Client: The target is a GIY-YIG nuclease family protein from Bradyrhizobium.

Target sequence: MPPYHQRDLQRQSEVPGPLVYLISTDNPEFVKIGFTTRLEGRLKSLQTASHVEPTVHLTIPGTVSLERELHRRFEAARYNREWFRLTEEIKTFIAAEGRG

Starting minibinder: SIEEDFDIKQEKAMDALRDGEKGEIEIDDIEDTILSAKDFREYLKRVFYILEAKGLLKDKKFRRRMKRYMRKIKKLIKRLRKILKKVKKAKAQ

Computed backbone of the complex, before any changes:
Amino acid sequence: MPPYHQRDLQRQSEVPGPLVYLISTDNPEFVKIGFTTRLEGRLKSLQTASHVEPTVHLTIPGTVSLERELHRRFEAARYNREWFRLTEEIKTFIAAEGRG
Amino acid sequence: SIEEDFDIKQEKAMDALRDGEKGEIEIDDIEDTILSAKDFREYLKRVFYILEAKGLLKDKKFRRRMKRYMRKIKKLIKRLRKILKKVKKAKAQ
């Protein structure tokens, strides 16, 4: 009987980390940078509000502090509250984090 | 830290409340703020229960602080829902 994976045991006993996400909806020129601990529920809410299937560019393990840091980092691209223009700077960030 | 994350979330909720009282916030933004706050409260509840189950909540000050954070966020959510109702009523006319 092979032992269960250490990862499975850790997940049952560990605090799950929240995610910071970068997601587009009906206008692909904009990306929402937000925080969630329930990605599936957040995607359903975004789909309901926009009437389209959201495009998930990136999810990163992180807390509210990471969300705030990304908002500051990309401030020049801010369109409204949590929505940013999907600039080359943000696309580069998405590509770099996706490789890592 | 949990304390820093709570401060950031509280400030975001308070900003939305202030904007809502001035009529300067859209329904989608209020709804998103509510969902974000509920999401963070659920996160705090999971942290609390997992640490308690593992016997890692020996500091009584930390236990009380965590419970206080959860209560404060619950109250902020209630206030945001009142603003949402008010903004929806104003837009229905």

Consultant: All structures and changes in binding discussed here are computed predictions, not laboratory measurements.

Client: What does changing the binder's aspartate 39 to histidine do?

Consultant: It is expected to hurt. Asp39, on the second helix, hydrogen bonds to the target's Thr36 and Thr37. With histidine, the binder has no reliable placement, perhaps because a bulky, mostly neutral ring cannot stand in for a small carboxylate.

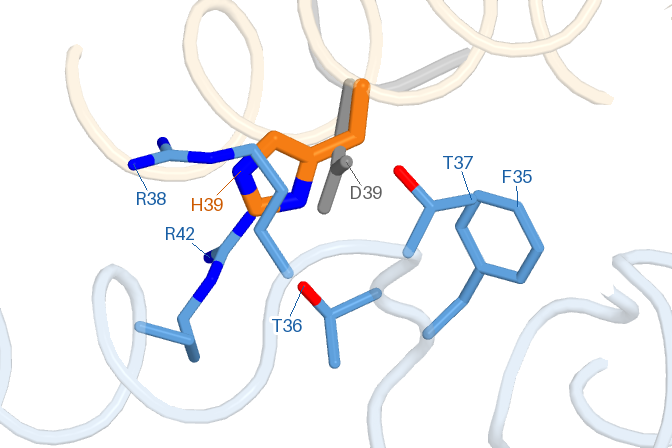
Aspartate 39 to histidine, laid onto the earlier pose near the target's Thr36 and Thr37, with the old side chain gray, the new one orange and target residues blue. In every panel, a dashed line is a polar contact in that particular model; the description keeps to bonds found in a majority of the models.

Client: What about aspartate 5 to tyrosine, on the first helix?

Consultant: That is expected to hurt too. Asp5 hydrogen bonds to the target's Thr63 and Ser65 and rests against Val64. Tyrosine leaves the binding position uncertain, suggesting that a large aromatic group suits this polar spot poorly.

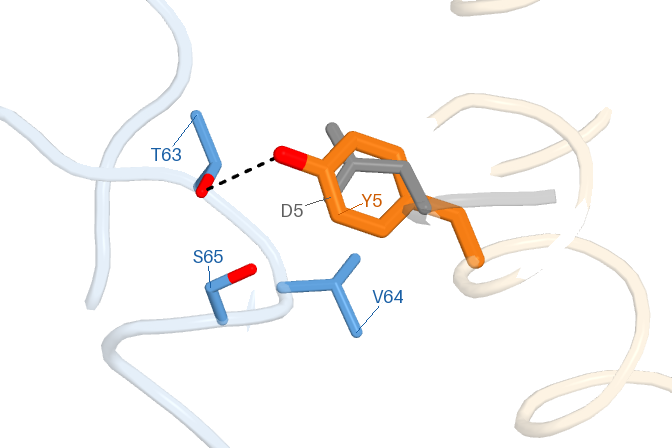
Aspartate 5 to tyrosine, with the target's Thr63, Val64 and Ser65.

Client: And aspartate 39 to leucine?

Consultant: Leucine is expected to hurt. Its side chain cannot hydrogen bond to the target's two threonines, and no dependable arrangement of the complex emerges.

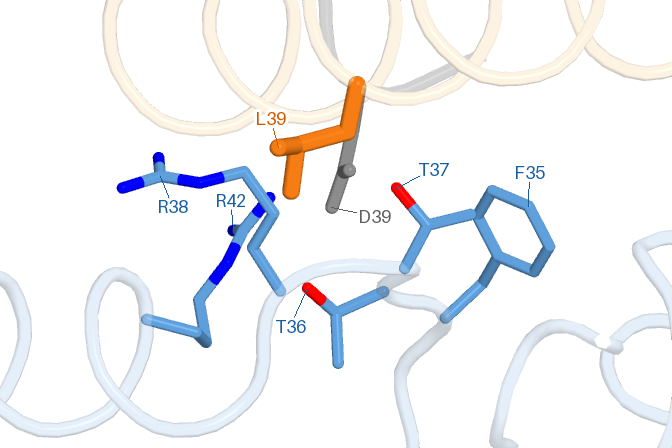
Aspartate 39 to leucine, laid onto the earlier pose near the target's Thr36 and Thr37.

Client: How does aspartate 39 to asparagine fare?

Consultant: It is also expected to hurt, so the starting design remains the current lead. Asparagine keeps aspartate's size and can hydrogen bond, yet the placement is again uncertain. All three replacements remove the negative charge, which may matter near the target's Arg38 and Arg42.

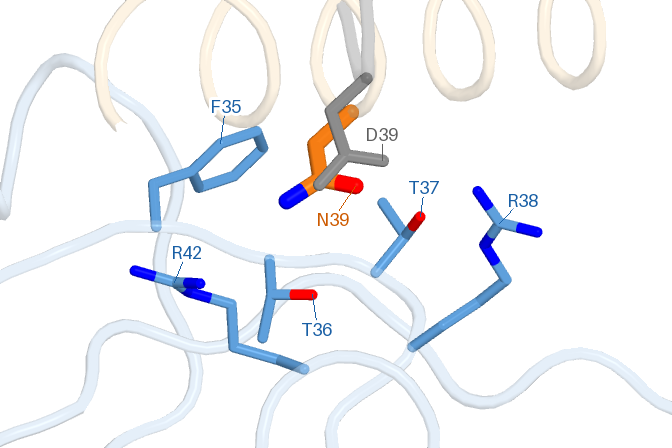
Aspartate 39 to asparagine, with the target's Thr36, Thr37, Arg38 and Arg42.

Client: What if isoleucine 8 to valine, phenylalanine 40 to methionine and leucine 56 to glutamate come together?

Consultant: The combination is expected to help greatly and becomes the current lead. Val8 keeps isoleucine's contacts with the target's Val64 and Arg68. Phe40 lay against the target's Phe35 and Val64, whereas Met40 only grazes Val64. Glu56, in a loop, brushes the target's Pro2 and Pro3, where leucine had no lasting contact.

The binder also shifts: its Lys9 pairs with the target's Glu67, its Leu35 meets Arg42, and its Asp39 trades packing against Thr37 for Phe35. The new seating may explain the gain, but no single substitution can be credited.

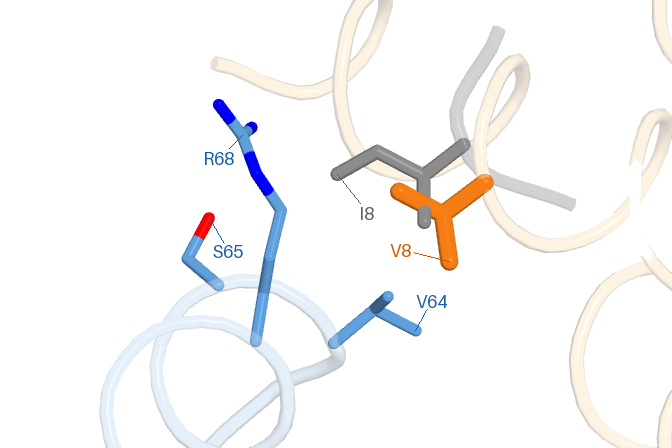
Isoleucine 8 to valine, with the target's Val64, Ser65 and Arg68.

Client: What happens with lysine 9 to methionine?

Consultant: This is expected to help, and it carries forward. Methionine gives up the salt bridge to the target's Glu67 but still touches Val64, a nonpolar neighbor that may prefer an uncharged chain. The binder's Glu11 gains a salt bridge to the target's Arg68, while Asp5 shifts its contacts toward Thr63.

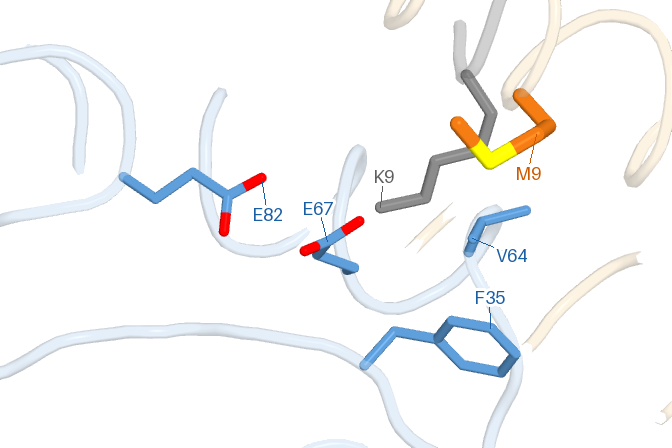
Lysine 9 to methionine, with the target's Phe35, Val64 and Glu67.

Client: And aspartate 5 to glutamate?

Consultant: Little change is expected, so aspartate stays. Glutamate keeps the hydrogen bonds to the target's Thr63 and Ser65 and adds backbone bonds to Val64 and Ser65. Either acid appears to serve, and the extra contacts bring no evident benefit.

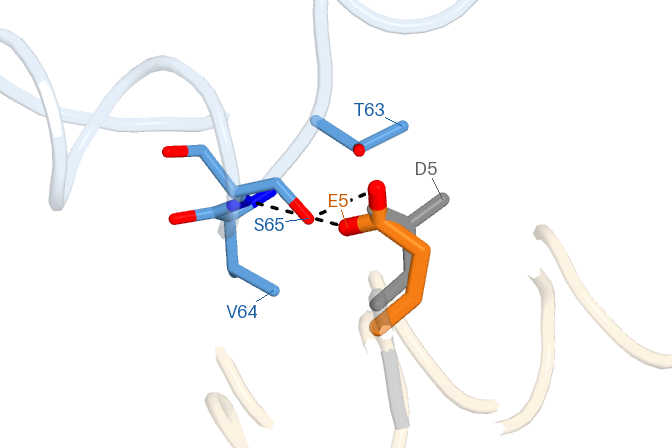
Aspartate 5 to glutamate, with the target's Thr63, Val64 and Ser65.

Client: What about tyrosine 43 to isoleucine, on the second helix?

Consultant: It is expected to make little difference and is not kept. Both side chains lie against the target's Pro18, with isoleucine touching Thr37 instead of Thr63. Nonpolar contact seems sufficient here, with or without a ring.

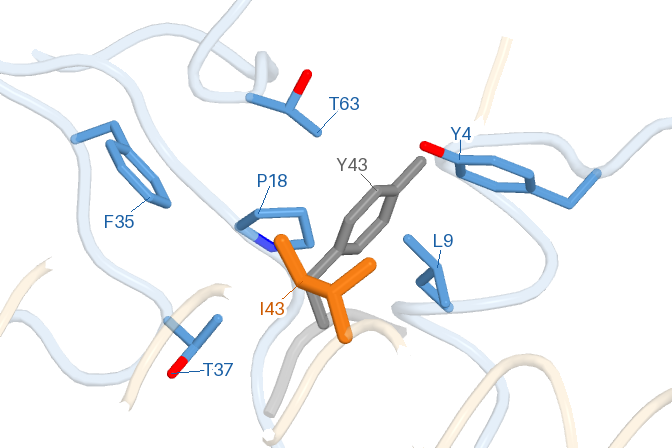
Tyrosine 43 to isoleucine, with the target's Pro18, Thr37 and Thr63.

Client: How about glutamate 4 to tyrosine?

Consultant: Predicted binding stays about level, and the current lead stands. Tyrosine keeps the contact with the target's Ser65 but loses the salt bridge to Arg68, so that pairing looks dispensable.

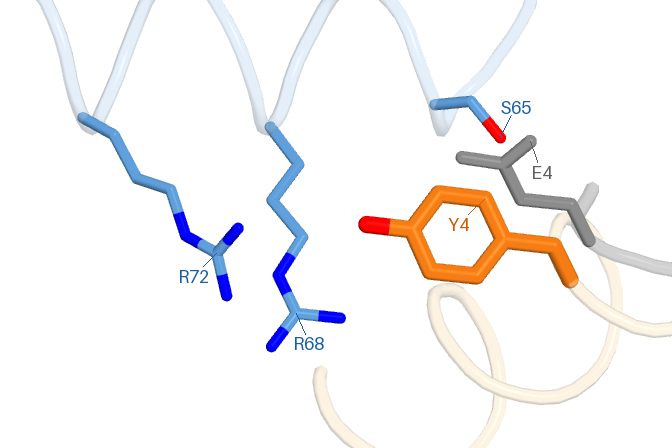
Glutamate 4 to tyrosine, with the target's Ser65 and Arg68.

Client: And threonine 33 to glutamate?

Consultant: This is expected to be neutral, and threonine remains. Thr33, on the second helix, has no regular partner on the target. Glutamate brings a negative charge near the target's Glu82, but any repulsion appears small or offset.

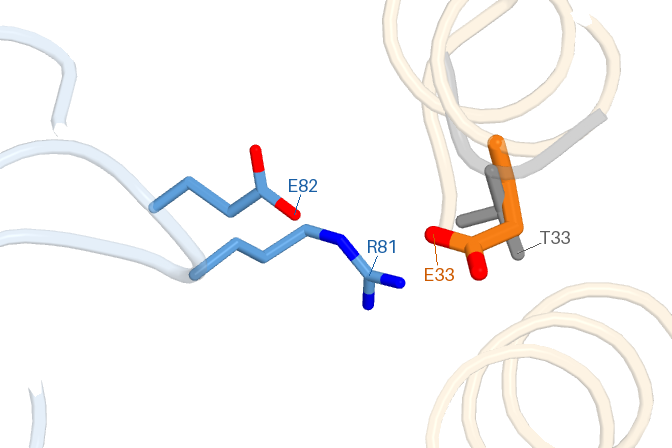
Threonine 33 to glutamate, with the target's Arg81 and Glu82.

Client: What does glutamate 11 to tyrosine do?

Consultant: It is expected neither to help nor to hurt, and is set aside. The salt bridge to the target's Arg68 disappears and tyrosine finds no lasting contact. That bridge alone therefore seems unlikely to explain the gain from Met9.

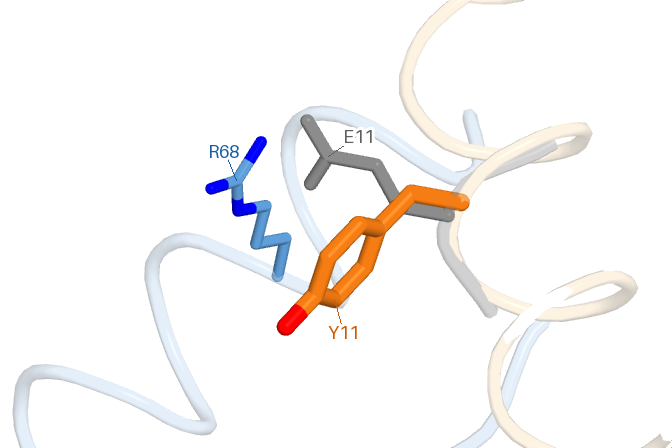
Glutamate 11 to tyrosine, with the target's Arg68.

Client: What about the binder's serine 36 to threonine?

Consultant: Threonine is expected to help, making this variant the current lead. Serine, on the second helix, lightly touches the target's Phe35 and Arg42, and threonine also just reaches Val64. That valine gains contact with the binder's Asp5 and loses some with Met9. The added methyl group may fill a small gap, though such faint contacts leave the reason uncertain.

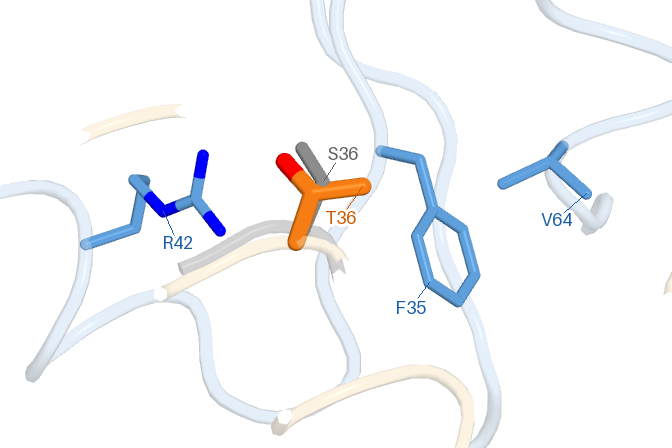
Serine 36 to threonine, with the target's Phe35, Arg42 and Val64.

Client: And isoleucine 73 to methionine?

Consultant: No real change is expected, so isoleucine stays. Neither side chain engages the target from this third-helix position, although packing around the target's Phe35 and Val64 rearranges.

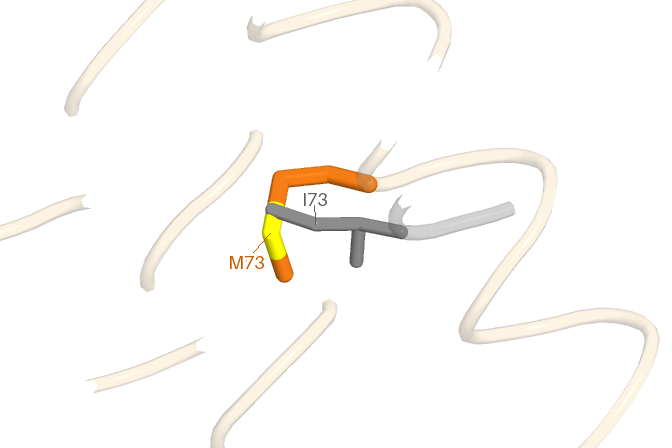
Isoleucine 73 to methionine, with no target residue close enough to draw.

Client: What if methionine 9 to leucine, leucine 35 to glutamate and arginine 46 to leucine are combined?

Consultant: Together they are expected to hurt, and none is kept. The binder's Leu9 skims the target's Val64, as methionine did. Its Glu35 lies against the target's Arg42, where leucine only brushed Arg42 and Ser45. Leu46 exchanges arginine's hydrogen bond to the target's Pro16 backbone for contact with Val15. The loss cannot be assigned to any one substitution.

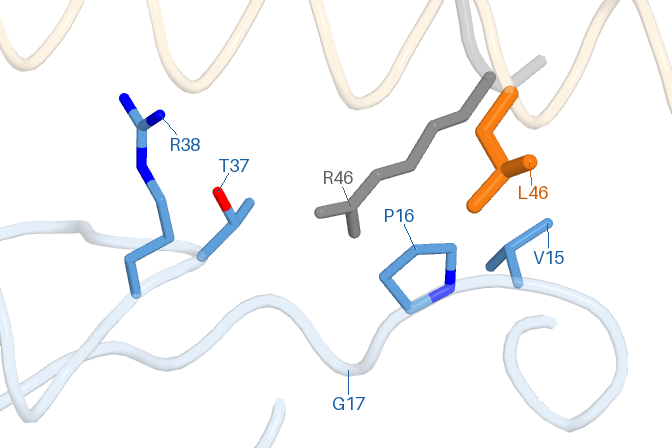
Arginine 46 to leucine, with the target's Val15, Pro16 and Gly17.

Client: How does aspartate 7 to phenylalanine fare?

Consultant: It is expected to have little effect and is not adopted. Although on the first helix, neither residue holds a contact with the target.

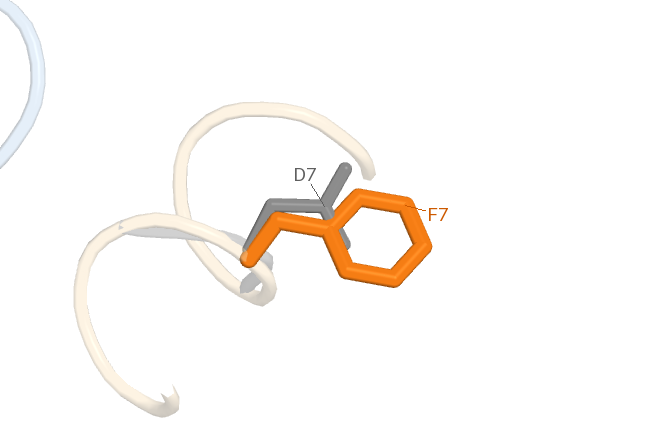
Aspartate 7 to phenylalanine, with no target residue close enough to draw.

Client: And isoleucine 83 to valine?

Consultant: Binding is expected to stay much the same, so the current lead holds. This third-helix position is off the interface, and a new contact between the binder's Tyr49 and the target's Leu9 brings no clear gain.

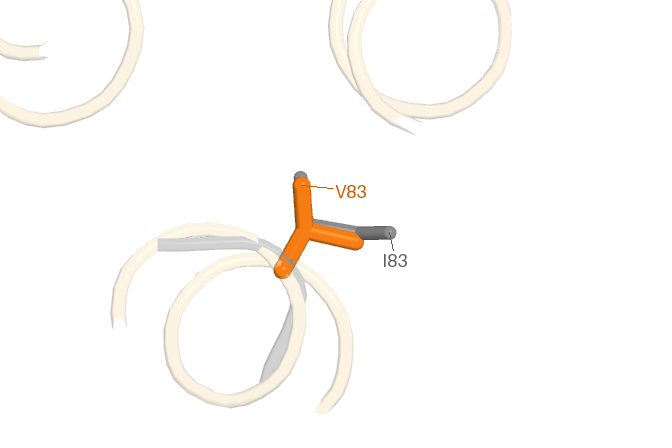
Isoleucine 83 to valine, with the old binder laid onto the new pose and no target residue close enough to draw.

Client: What about aspartate 28 to glutamine?

Consultant: That is expected to be neutral, and aspartate stays. Both only graze the target's Ala49 from the second helix, so charge seems unimportant there.

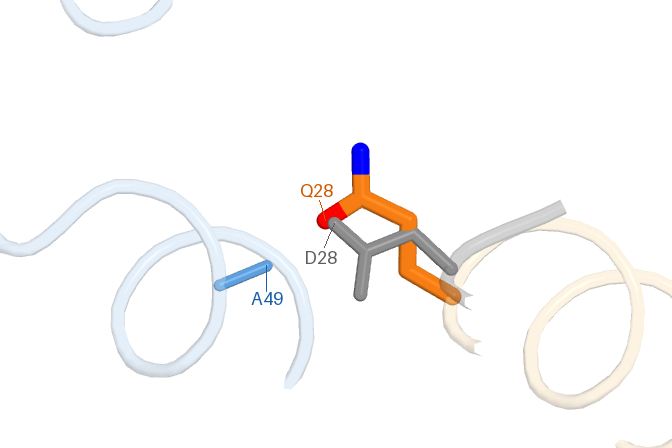
Aspartate 28 to glutamine, with the target's Ala49.

Client: And arginine 46 to lysine?

Consultant: Little difference is expected, and arginine is retained. Lysine loses the hydrogen bond to the target's Pro16 backbone, so losing that bond alone probably does not explain why the variant containing Leu46 fares worse.

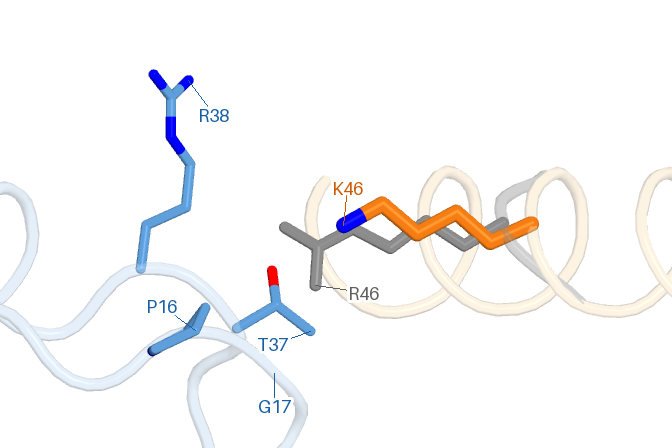
Arginine 46 to lysine, with the target's Pro16 and Gly17.

Client: Which design comes out best?

Consultant: The one carrying Val8, Met9, Thr36, Met40 and Glu56. It has a confidently modelled interface and is predicted to bind far better than the start.

Its sequence is: SIEEDFDVMQEKAMDALRDGEKGEIEIDDIEDTILTAKDMREYLKRVFYILEAKGELKDKKFRRRMKRYMRKIKKLIKRLRKILKKVKKAKAQ

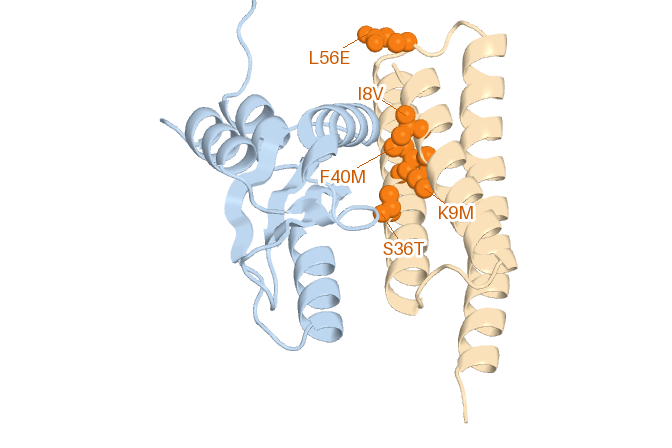
The final complex, with the target pale blue, the binder pale orange and side chains that differ from the start as orange spheres.

Client: What does this target want from a binder?

Consultant: The predictions favor two acidic anchors. The binder's Asp39 hydrogen bonds to the target's Thr36 and Thr37 and, in the best design, forms salt bridges with Arg38 and Arg42. Binder position 5 takes aspartate or glutamate against the target's Thr63 and Ser65.

Around the target's Phe35 and Val64, they favor modest, uncharged side chains: the binder's Met9 and Thr36, plus Val8 and Met40, whose benefit is seen only in combination with Glu56. Binder position 43 accepts tyrosine or isoleucine against the target's Pro18.

The binder's Lys12 also pairs with the target's Glu67 and Glu82, Asp19 with Arg81, and Asp32 with Lys32 and Arg42, though no variant tests these bridges. Those from the binder's Glu4 and Glu11 each appear optional.

The predictions argue against removing the charge at binder position 39, placing tyrosine at 5, or combining Leu9, Glu35 and Leu46.